The target is the H/ACA RNA-protein complex protein Gar1 from a Methanomicrobia archaeon.

Target sequence: MATKGKRLGTVLHVLNDQVIVRSGKLNIKRVLNATVVTAEKQQIGTVYDVFGPVGHPYVSIKVFASVKREELPQMTVFLR

Starting antibody Fv, with each chain numbered sequentially: VH: EVKLQESGPSLVKPSQTLSLTCSVTGDGSNRPVNSWIRQFPGNRLEYMGFVLTNGETHYNPSLKSRISITRDTSKNQYYLDLNSVTTEDTAVYYCANGVIGYWGQGTTVTVSS VL: DIELTQSPATLSVTPGNSVSISCRASQSTTDSGGRDWVFWYQQKSHESPRLLIKYLDRLVSGIPSRFSGSGSGTDFTLSINSVETEDLAVYFCQQTDNEGLTFGGGTKLEIK

Here is the predicted structure of the unmutated complex.
């Protein structure tokens, strides 16, 4: 059982080159600047910022230009 | 570069509602969250709340009975309503794009009879 | 609510010397995963606050490397190595927990 690709959360919405993910508890030191992937291991971007209540934070991800951002809402995403 | 500008009345009477607008413009990465922060005379800062572009909010518990933060994504504008103000609400009001990332210039609001 | 107490309230320094600004929390800011959600801001006269340090010790892009953050639990420090005259400002710490965000009362850095 591979534990790589820990679930980060679900994409709420997109603004420009960023998406917001609602997450559970996080290890900030490991999450900042981490690469984010889909269930199919497609890289979508890097964690840019973490905010909100520390037990249920929001995570903003700076999305790579090659990614079709309009397809991301409601997707579950993972840390690589 | 993202630019934020607060606007609204500079004088509000006690018991009224303070209503402010934050306009977000400019080239660059616009964050999908906007916050309101105020600074009292004597420099003390107080986080008020934030709103995501999808409409979800988080409010400072000390204000949650009086505060409303909303947005109009087509205008890229964010709004603060603070009900039932008193002289203790006199402050400089800032909006920020991101969670306290890129701050506007602030607008001074005085609550006085 | 976690209250943040900054000390000193005012600090006078000759350019080139180094300073430290203290921020003490009324309870631990460390979350269950060992994380400290602490931030530092600079506010120059007639300007908005500007973020210097995020997540305890992460320097914001574009901020000079003479600024650094450290600490854990209840005690946090902003350090400025070799202060420059442009560093004249008020400095604020800020913490985030499950109830919200609170700021310290500020420390005014004056240049001799």
């Amino acid at each position: 059982m591979a534990t790589k690709g820990k679930r980060l959360g679900t994409v709420l919405h997109v603004l420009n080159d960023q998406v917001i993910v609602r997450s559970g508890k996080l290890n900030i030191k490991r999450v900042l600047n981490a690469t984010v992937v889909t269930a199919e291991k497609q890289q979508i971007g890097t964690v840019y910022d973490v905010f909100g209540p520390v037990g249920h934070p929001y995570v903003s991800i700076k999305v790579f230009a090659s990614v079709k951002r309009e397809e991301l809402p409601q997707m579950t995403v993972f840390l690589r | 570069e993202v630019k934020l500008q607060e606007s609204g009345p500079s004088l509000v009477k006690p018991s009224q509602t303070l209503s402010l607008t934050c306009s977000v413009t400019g080239d660059g990465s616009n964050r999908p969250v906007n916050s309101w922060i105020r600074q009292f005379p004597g420099n003390r800062l107080e986080y008020m709340g934030f709103v995501l572009t999808n409409g979800e909010t988080h409010y400072n518990p000390s204000l949650k009975s009086r505060i409303s933060i909303t947005r109009d994504t087509s205008k890229n504008q964010y709004y603060l309503d603070l009900n039932s103000v008193t002289t203790e609400d006199t402050a400089v009001y800032y909006c920020a794009n991101g969670v306290i990332g890129y701050w506007g210039q602030g607008t001074t609001v005085t609550v006085s009879s | 609510d976690i209250e943040l107490t900054q000390s000193p309230a005012t600090l006078s320094v000759t350019p080139g010397n180094s300073v430290s600004i203290s921020c003490r929390a009324s309870q631990s800011t460390t979350d269950s995963g060992g994380r400290d959600w602490v931030f530092w801001y600079q506010q120059k006269s007639h300007e908005s606050p500007r973020l210097l340090i995020k997540y305890l010790d992460r320097l914001v892009s574009g901020i000079p490397s003479r600024f650094s953050g450290s600490g854990s639990g209840t005690d946090f420090t902003l350090s400025i190595n070799s202060v420059e005259t442009e560093d004249l400002a008020v400095y604020f710490c800020q913490q985030t927990d499950n109830e919200g965000l609170t700021f310290g009362g500020g420390t005014k850095l004056e240049i001799k």

All structures and effects on binding here come from comparing computed models, not from measurement.

Problem. Light-chain G33, in CDR-L1, makes no steady contact with the target. Does G33A reduce the binder's predicted affinity?

Solution. No, it raises it, and this variant becomes the current lead. The alanine has no steady contact either. Elsewhere, heavy-chain V99 reaches target D49 and light-chain D97 forms a backbone hydrogen bond with target V54, while light-chain R35 leaves target I28. The benefit is probably indirect: a small methyl group may restrain the loop without crowding it.

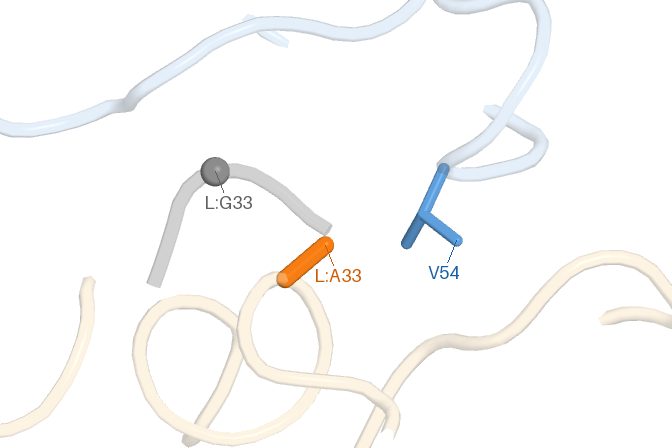
Light-chain G33A near target V54, with the old binder laid onto the new pose, the old side chain gray, the new one orange and the target blue. In every panel, a dashed line is a polar contact in that particular model; a bond that most other predictions lack is treated as absent in the text.

Problem. Heavy-chain L52, in CDR-H2, rests against target F51 and Y58. What happens to binding if we go with L52K?

Solution. Predicted binding gets much weaker, and the lead stays. The variant cannot be placed reliably on the target, so its contacts are unknown. Leucine suits this pair of aromatic rings, and burying a charge there is probably costly.

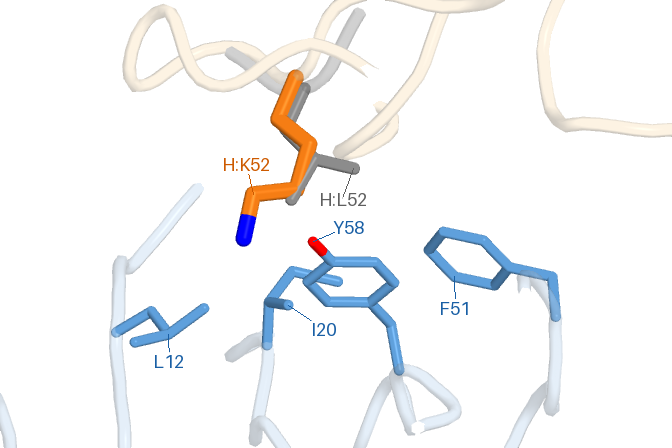
Heavy-chain L52K, laid onto the earlier pose, with target L12, I20, F51 and Y58.

Problem. Light-chain T96, in CDR-L3, touches target V54. Determine whether the T96F variant retains, exceeds or falls short of the current lead's predicted binding.

Solution. It roughly retains it, and the mutation is not kept. The ring lies against target F51 and G52 instead. Light-chain D31 gains contacts with target N27 and I28, but light-chain N98 loses its hydrogen bond to the target G55 backbone, and heavy-chain V99 leaves target D49. Gains and losses seem to cancel.

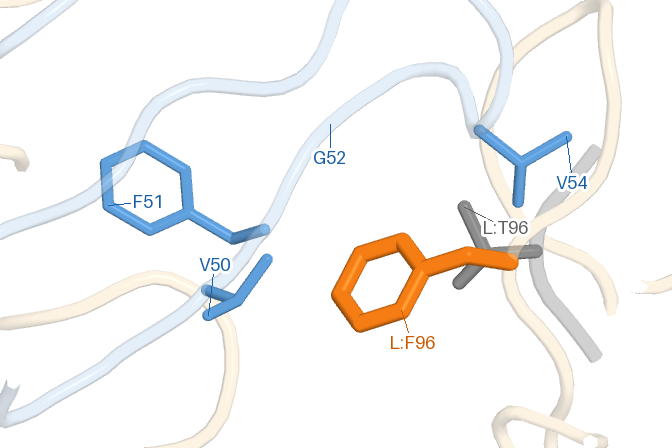
Light-chain T96F with target V50, F51, G52 and V54.

Problem. Heavy-chain R31, in CDR-H1, lies against target Y48, hydrogen-bonds to it and forms a salt bridge with target D49. Suppose we introduce R31E. What happens to binding?

Solution. Predicted binding decreases, so the lead keeps R31. Glutamate loses those interactions and only grazes target L15. New hydrogen bonds from heavy-chain N30 to target N16 and Q18 apparently do not compensate. A negative side chain cannot replace arginine as a partner for aspartate.

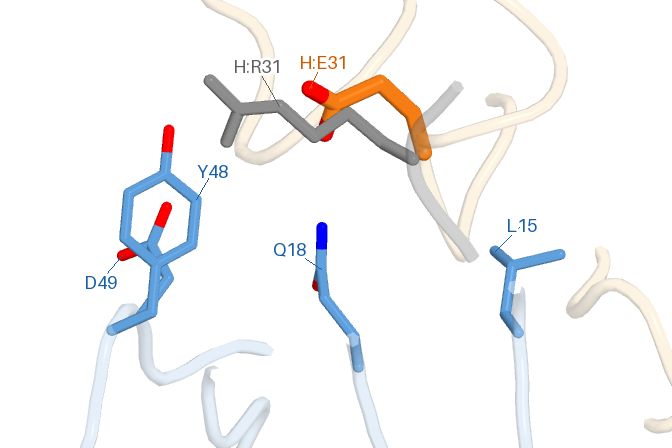
Heavy-chain R31E with target L15, Q18, Y48 and D49.

Problem. In the current lead, heavy-chain S29 of CDR-H1 just brushes target Q18. Would the binder bind better or worse after S29Y?

Solution. Worse, according to the prediction, and the mutation is dropped. Tyrosine settles against target Q18 and hydrogen-bonds to it, and light-chain Y55 gains a hydrogen bond to target D49. However, heavy-chain R31 loses its hold on target Y48, and heavy-chain V99 leaves target D49. The ring may win its contacts at its neighbors' expense.

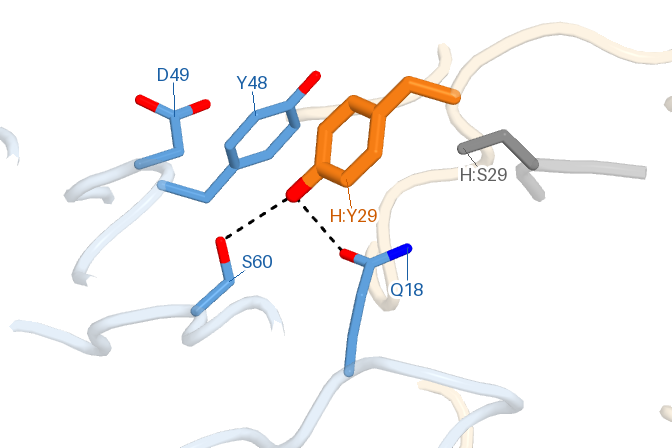
Heavy-chain S29Y with target Q18, Y48, D49 and S60.

Problem. Heavy-chain R31 still engages target Y48 and D49. What happens to binding in the R31S variant?

Solution. It is predicted to go down, and the lead is unchanged. Serine makes only a glancing contact with target L15, although heavy-chain P32 picks up target F51 and light-chain Y55 hydrogen-bonds to target D49. Since a neutral residue also does worse, glutamate's result probably reflects more than charge repulsion.

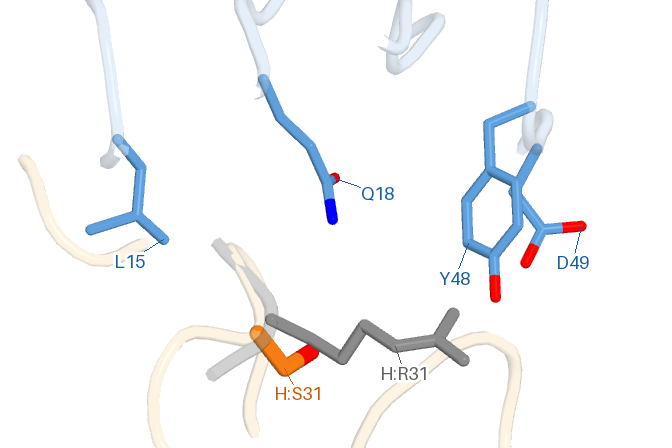
Heavy-chain R31S with target L15, Q18, Y48 and D49.

Problem. Heavy-chain F50, in CDR-H2, sits against target G52 and Y58. Does F50L reduce predicted affinity?

Solution. Yes, sharply, so F50 stays. No trustworthy bound arrangement emerges. Glycine leaves the target's backbone exposed, and a flat ring can plausibly cover both it and the nearby tyrosine in a way that a smaller, branched leucine cannot.

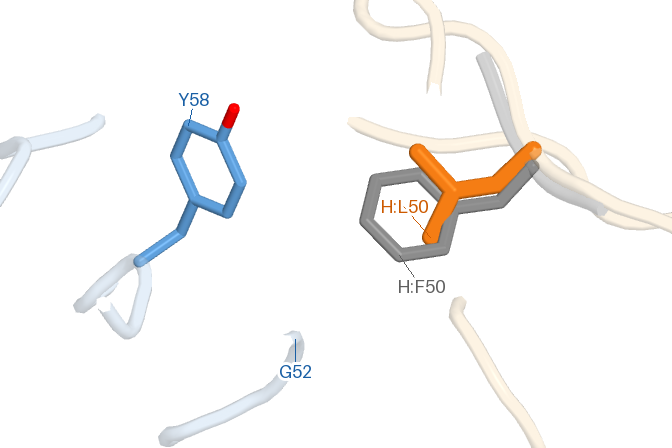
Heavy-chain F50L, laid onto the earlier pose, with target G52 and Y58.

Problem. Heavy-chain H58, in CDR-H2, leans on P53 in a target loop. What happens to binding if we go with H58L?

Solution. Predicted binding gets weaker, and the mutation is set aside. Leucine still touches target P53, but the backbone hydrogen bond between light-chain D97 and target V54 disappears. Rings often stack well on proline, so histidine may seat this loop better.

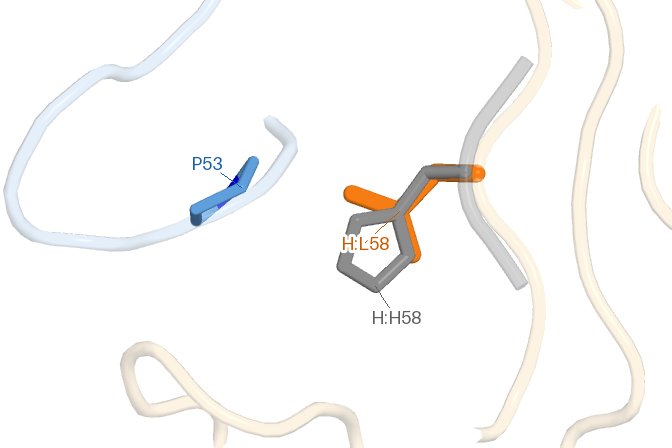
Heavy-chain H58L with target P53.

Problem. Heavy-chain R31M puts a long, uncharged side chain in place of the arginine that holds target Y48 and D49. Determine whether this variant retains, exceeds or falls short of the lead's predicted binding.

Solution. It falls short and is not carried forward. Methionine merely skims target L15, and light-chain D97 loses its backbone hydrogen bond with target V54. Length alone seems insufficient in this lead, where arginine's charged, hydrogen-bonding tip is in use.

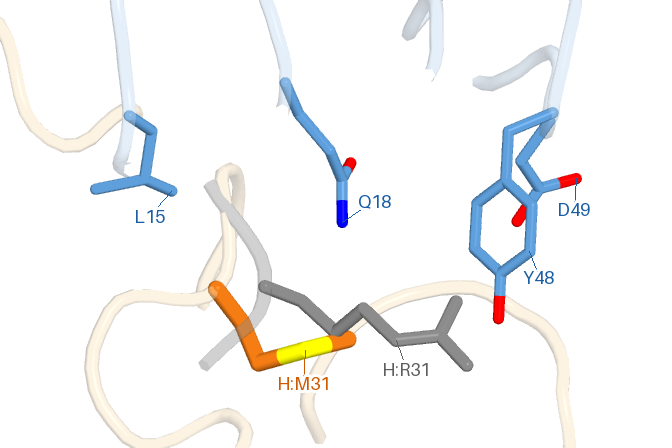
Heavy-chain R31M with target L15, Q18, Y48 and D49.

Problem. Light-chain W37, in CDR-L1, covers a hydrophobic patch formed by target I28, V50, F51, V54 and P57. Suppose we introduce W37R. What happens to binding?

Solution. Predicted binding increases, and this variant becomes the current lead. Arginine gives up target V50 and P57, keeps I28, F51 and V54, and adds a hydrogen bond to the target G52 backbone. Its hydrocarbon stem likely does much of tryptophan's packing while its tip satisfies a backbone carbonyl.

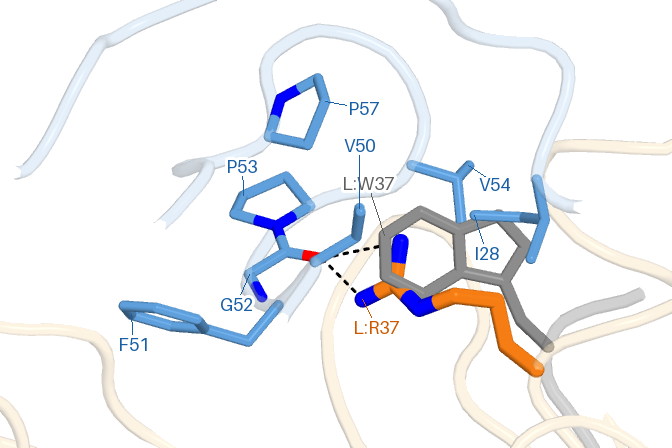
Light-chain W37R with target I28, V50, F51, G52, P53, V54 and P57.

Problem. Light-chain R37 now touches target I28, F51 and V54 and bonds to the G52 backbone. Light-chain Y55, in CDR-L2, lies against target I28 and L32 and hydrogen-bonds to D49 and the V50 backbone. Would the binder bind better or worse after R37D with Y55G?

Solution. Far worse, the prediction says, and neither mutation is kept. The binder finds no dependable position on the target. Aspartate is short and negative, and glycine has no side chain, so both probably sacrifice packing and hydrogen bonds. Their separate effects cannot be told apart.

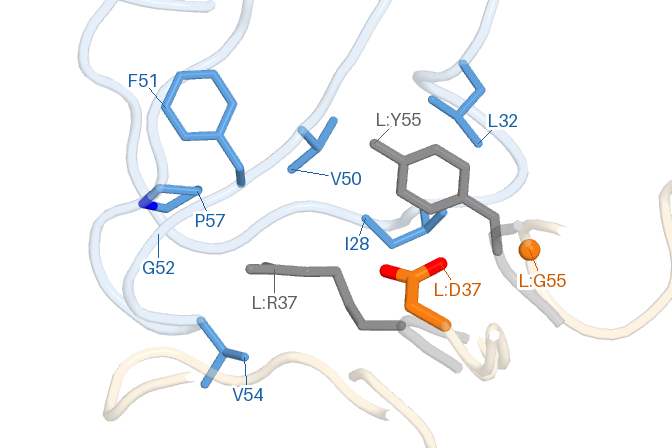
Light-chain R37D and Y55G, laid onto the earlier pose, with target I28, L32, V50, F51, G52 and V54.

Problem. Light-chain R37 keeps those contacts in the lead, while light-chain D97, in CDR-L3, lightly touches target P53 and V54. What happens to binding in the variant combining R37Y and D97E?

Solution. It is predicted to go down steeply, and the lead stands. Tyrosine keeps target I28 and V54 but loses F51, and hydrogen-bonds to the backbone of L26 instead of G52. The glutamate rests on target V54. On the heavy chain, E56 gains a salt bridge with target R22, while R31 loses packing with target Y48. Losing the G52 bond may contribute, but neither mutation is isolated, and the contacts do not explain so large a drop.

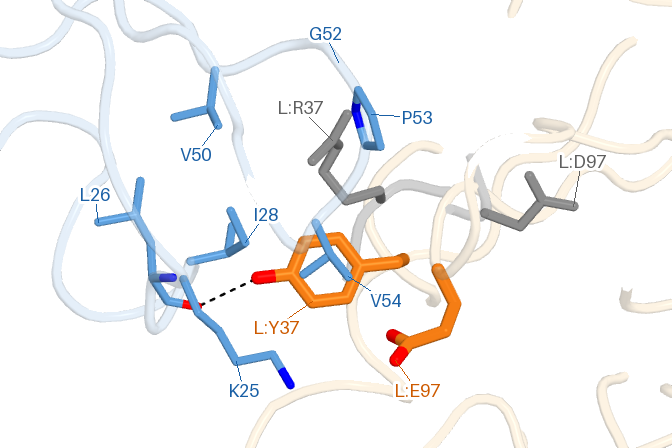
Light-chain R37Y and D97E with target K25, L26, I28, V50, G52, P53 and V54.

Problem. In CDR-H2, heavy-chain T53 hydrogen-bonds to target H13 and touches L15, while heavy-chain E56 hydrogen-bonds to target Y58. Does T53S with E56D reduce predicted affinity?

Solution. No, it raises it, and both mutations enter the current lead. Serine preserves threonine's contacts, while aspartate loses the hydrogen bond and only grazes target Y58. The contacts do not account for the gain. Smaller side chains may let the loop sit more comfortably, but neither mutation can be credited alone.

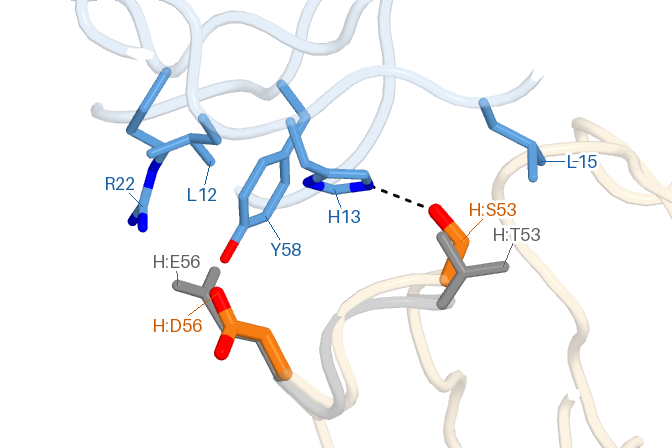
Heavy-chain T53S and E56D with target L12, H13, L15, R22 and Y58.

Problem. Light-chain A33 now sits at the edge of contact with target L26, I28 and V54. What happens to binding if we go with A33L?

Solution. Predicted binding gets much weaker, so alanine stays. Leucine presses against target K25, L26 and N27, and heavy-chain F50 gains target F51, but light-chain R37 loses a contact it makes with target V50 in this lead. The added bulk may push CDR-L1 out of its favored position.

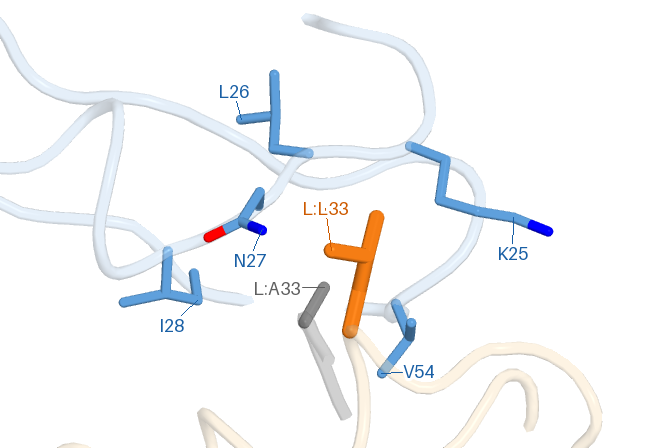
Light-chain A33L with target K25, L26, N27, I28 and V54.

Problem. Heavy-chain S29 has no lasting target contact in the current lead. Determine whether the S29I variant retains, exceeds or falls short of its predicted binding.

Solution. It approximately retains it, and serine is kept. Isoleucine just reaches target L15 and N16, and light-chain R37 slips away from target V50. This position seems peripheral, with little to gain from a larger side chain.

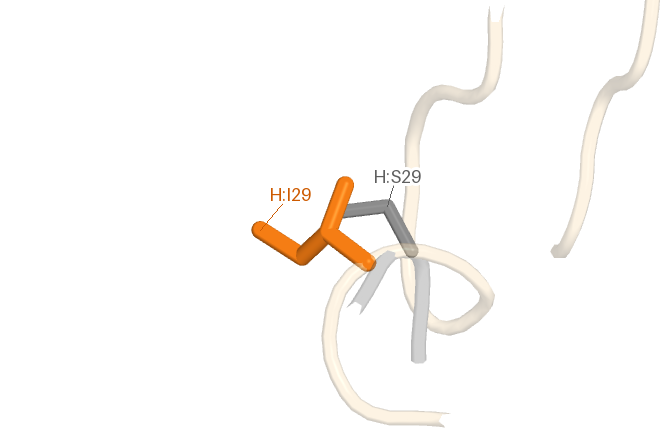
Heavy-chain S29I, with no target residue close enough to be drawn.

Problem. Light-chain R37 lies against target I28, V50, F51 and V54 and hydrogen-bonds to the G52 backbone. Suppose we introduce R37L. What happens to binding?

Solution. Predicted binding decreases, and the lead keeps arginine. Leucine holds only target I28 and V54. Although the patch is hydrophobic, this single mutation suggests that reach and a hydrogen-bond donor matter here too.

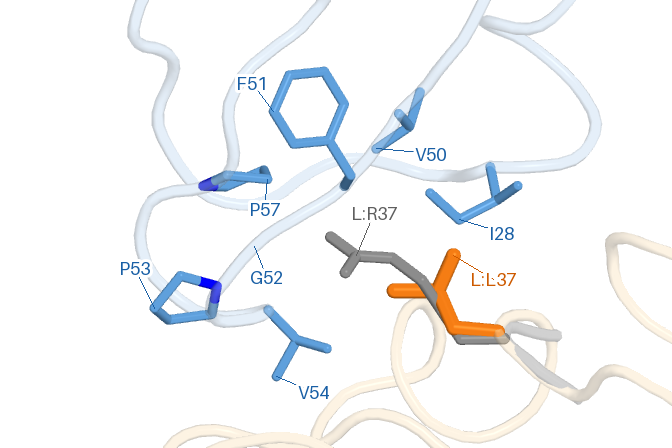
Light-chain R37L with target I28, V50, F51, G52, P53, V54 and P57.

Problem. In the current lead, heavy-chain R31 makes only light contact with target L15, Q18 and Y48. Would the binder bind better or worse after R31N?

Solution. Neither: predicted binding is similar, and the lead is unchanged. Asparagine grazes target L15, and light-chain R37 loses target V50. The earlier replacements at this position removed a salt bridge that this lead already lacks, so there is probably less to lose.

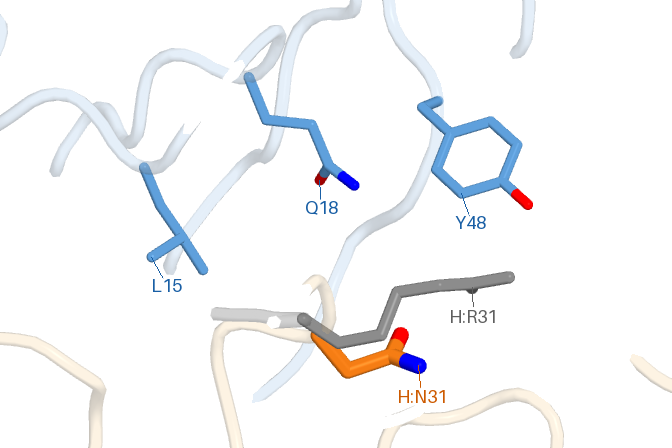
Heavy-chain R31N with target L15, Q18 and Y48.

The best design overall carries light-chain G33A and W37R and heavy-chain T53S and E56D. It is predicted to bind far better than the starting antibody, with moderate confidence in the modelled interface.

Final sequences: VH: EVKLQESGPSLVKPSQTLSLTCSVTGDGSNRPVNSWIRQFPGNRLEYMGFVLSNGDTHYNPSLKSRISITRDTSKNQYYLDLNSVTTEDTAVYYCANGVIGYWGQGTTVTVSS VL: DIELTQSPATLSVTPGNSVSISCRASQSTTDSAGRDRVFWYQQKSHESPRLLIKYLDRLVSGIPSRFSGSGSGTDFTLSINSVETEDLAVYFCQQTDNEGLTFGGGTKLEIK

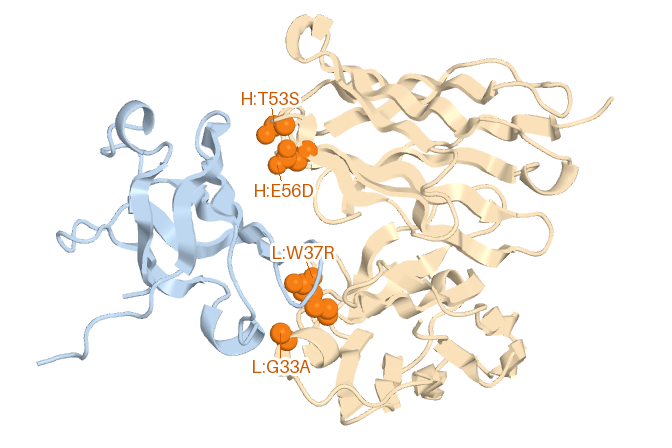
The whole final complex, with the target pale blue, the binder pale orange and the side chains that differ from the start as orange spheres.

Against this target, the predictions favor hydrophobic coverage around target F51, G52, P53 and Y58: an aromatic ring at heavy-chain 50, leucine at heavy-chain 52 and histidine at heavy-chain 58. Around target I28 and V54, they favor arginine at light-chain 37, which both packs and reaches the target G52 backbone. Light-chain Y55 similarly combines packing with hydrogen bonds, though it is never varied alone.

Small side chains are favored at the margins: alanine at light-chain 33, and heavy-chain S53 and D56 as a pair, near target H13 and Y58. Arginine at heavy-chain 31 appears valuable while it engages target Y48 and D49, and less so otherwise.

The predictions argue against lysine at heavy-chain 52, leucine in place of the rings at heavy-chain 50 and 58, a short nonpolar side chain at light-chain 37, and bulk at light-chain 33 or tyrosine at heavy-chain 29, even when these larger residues add contacts of their own.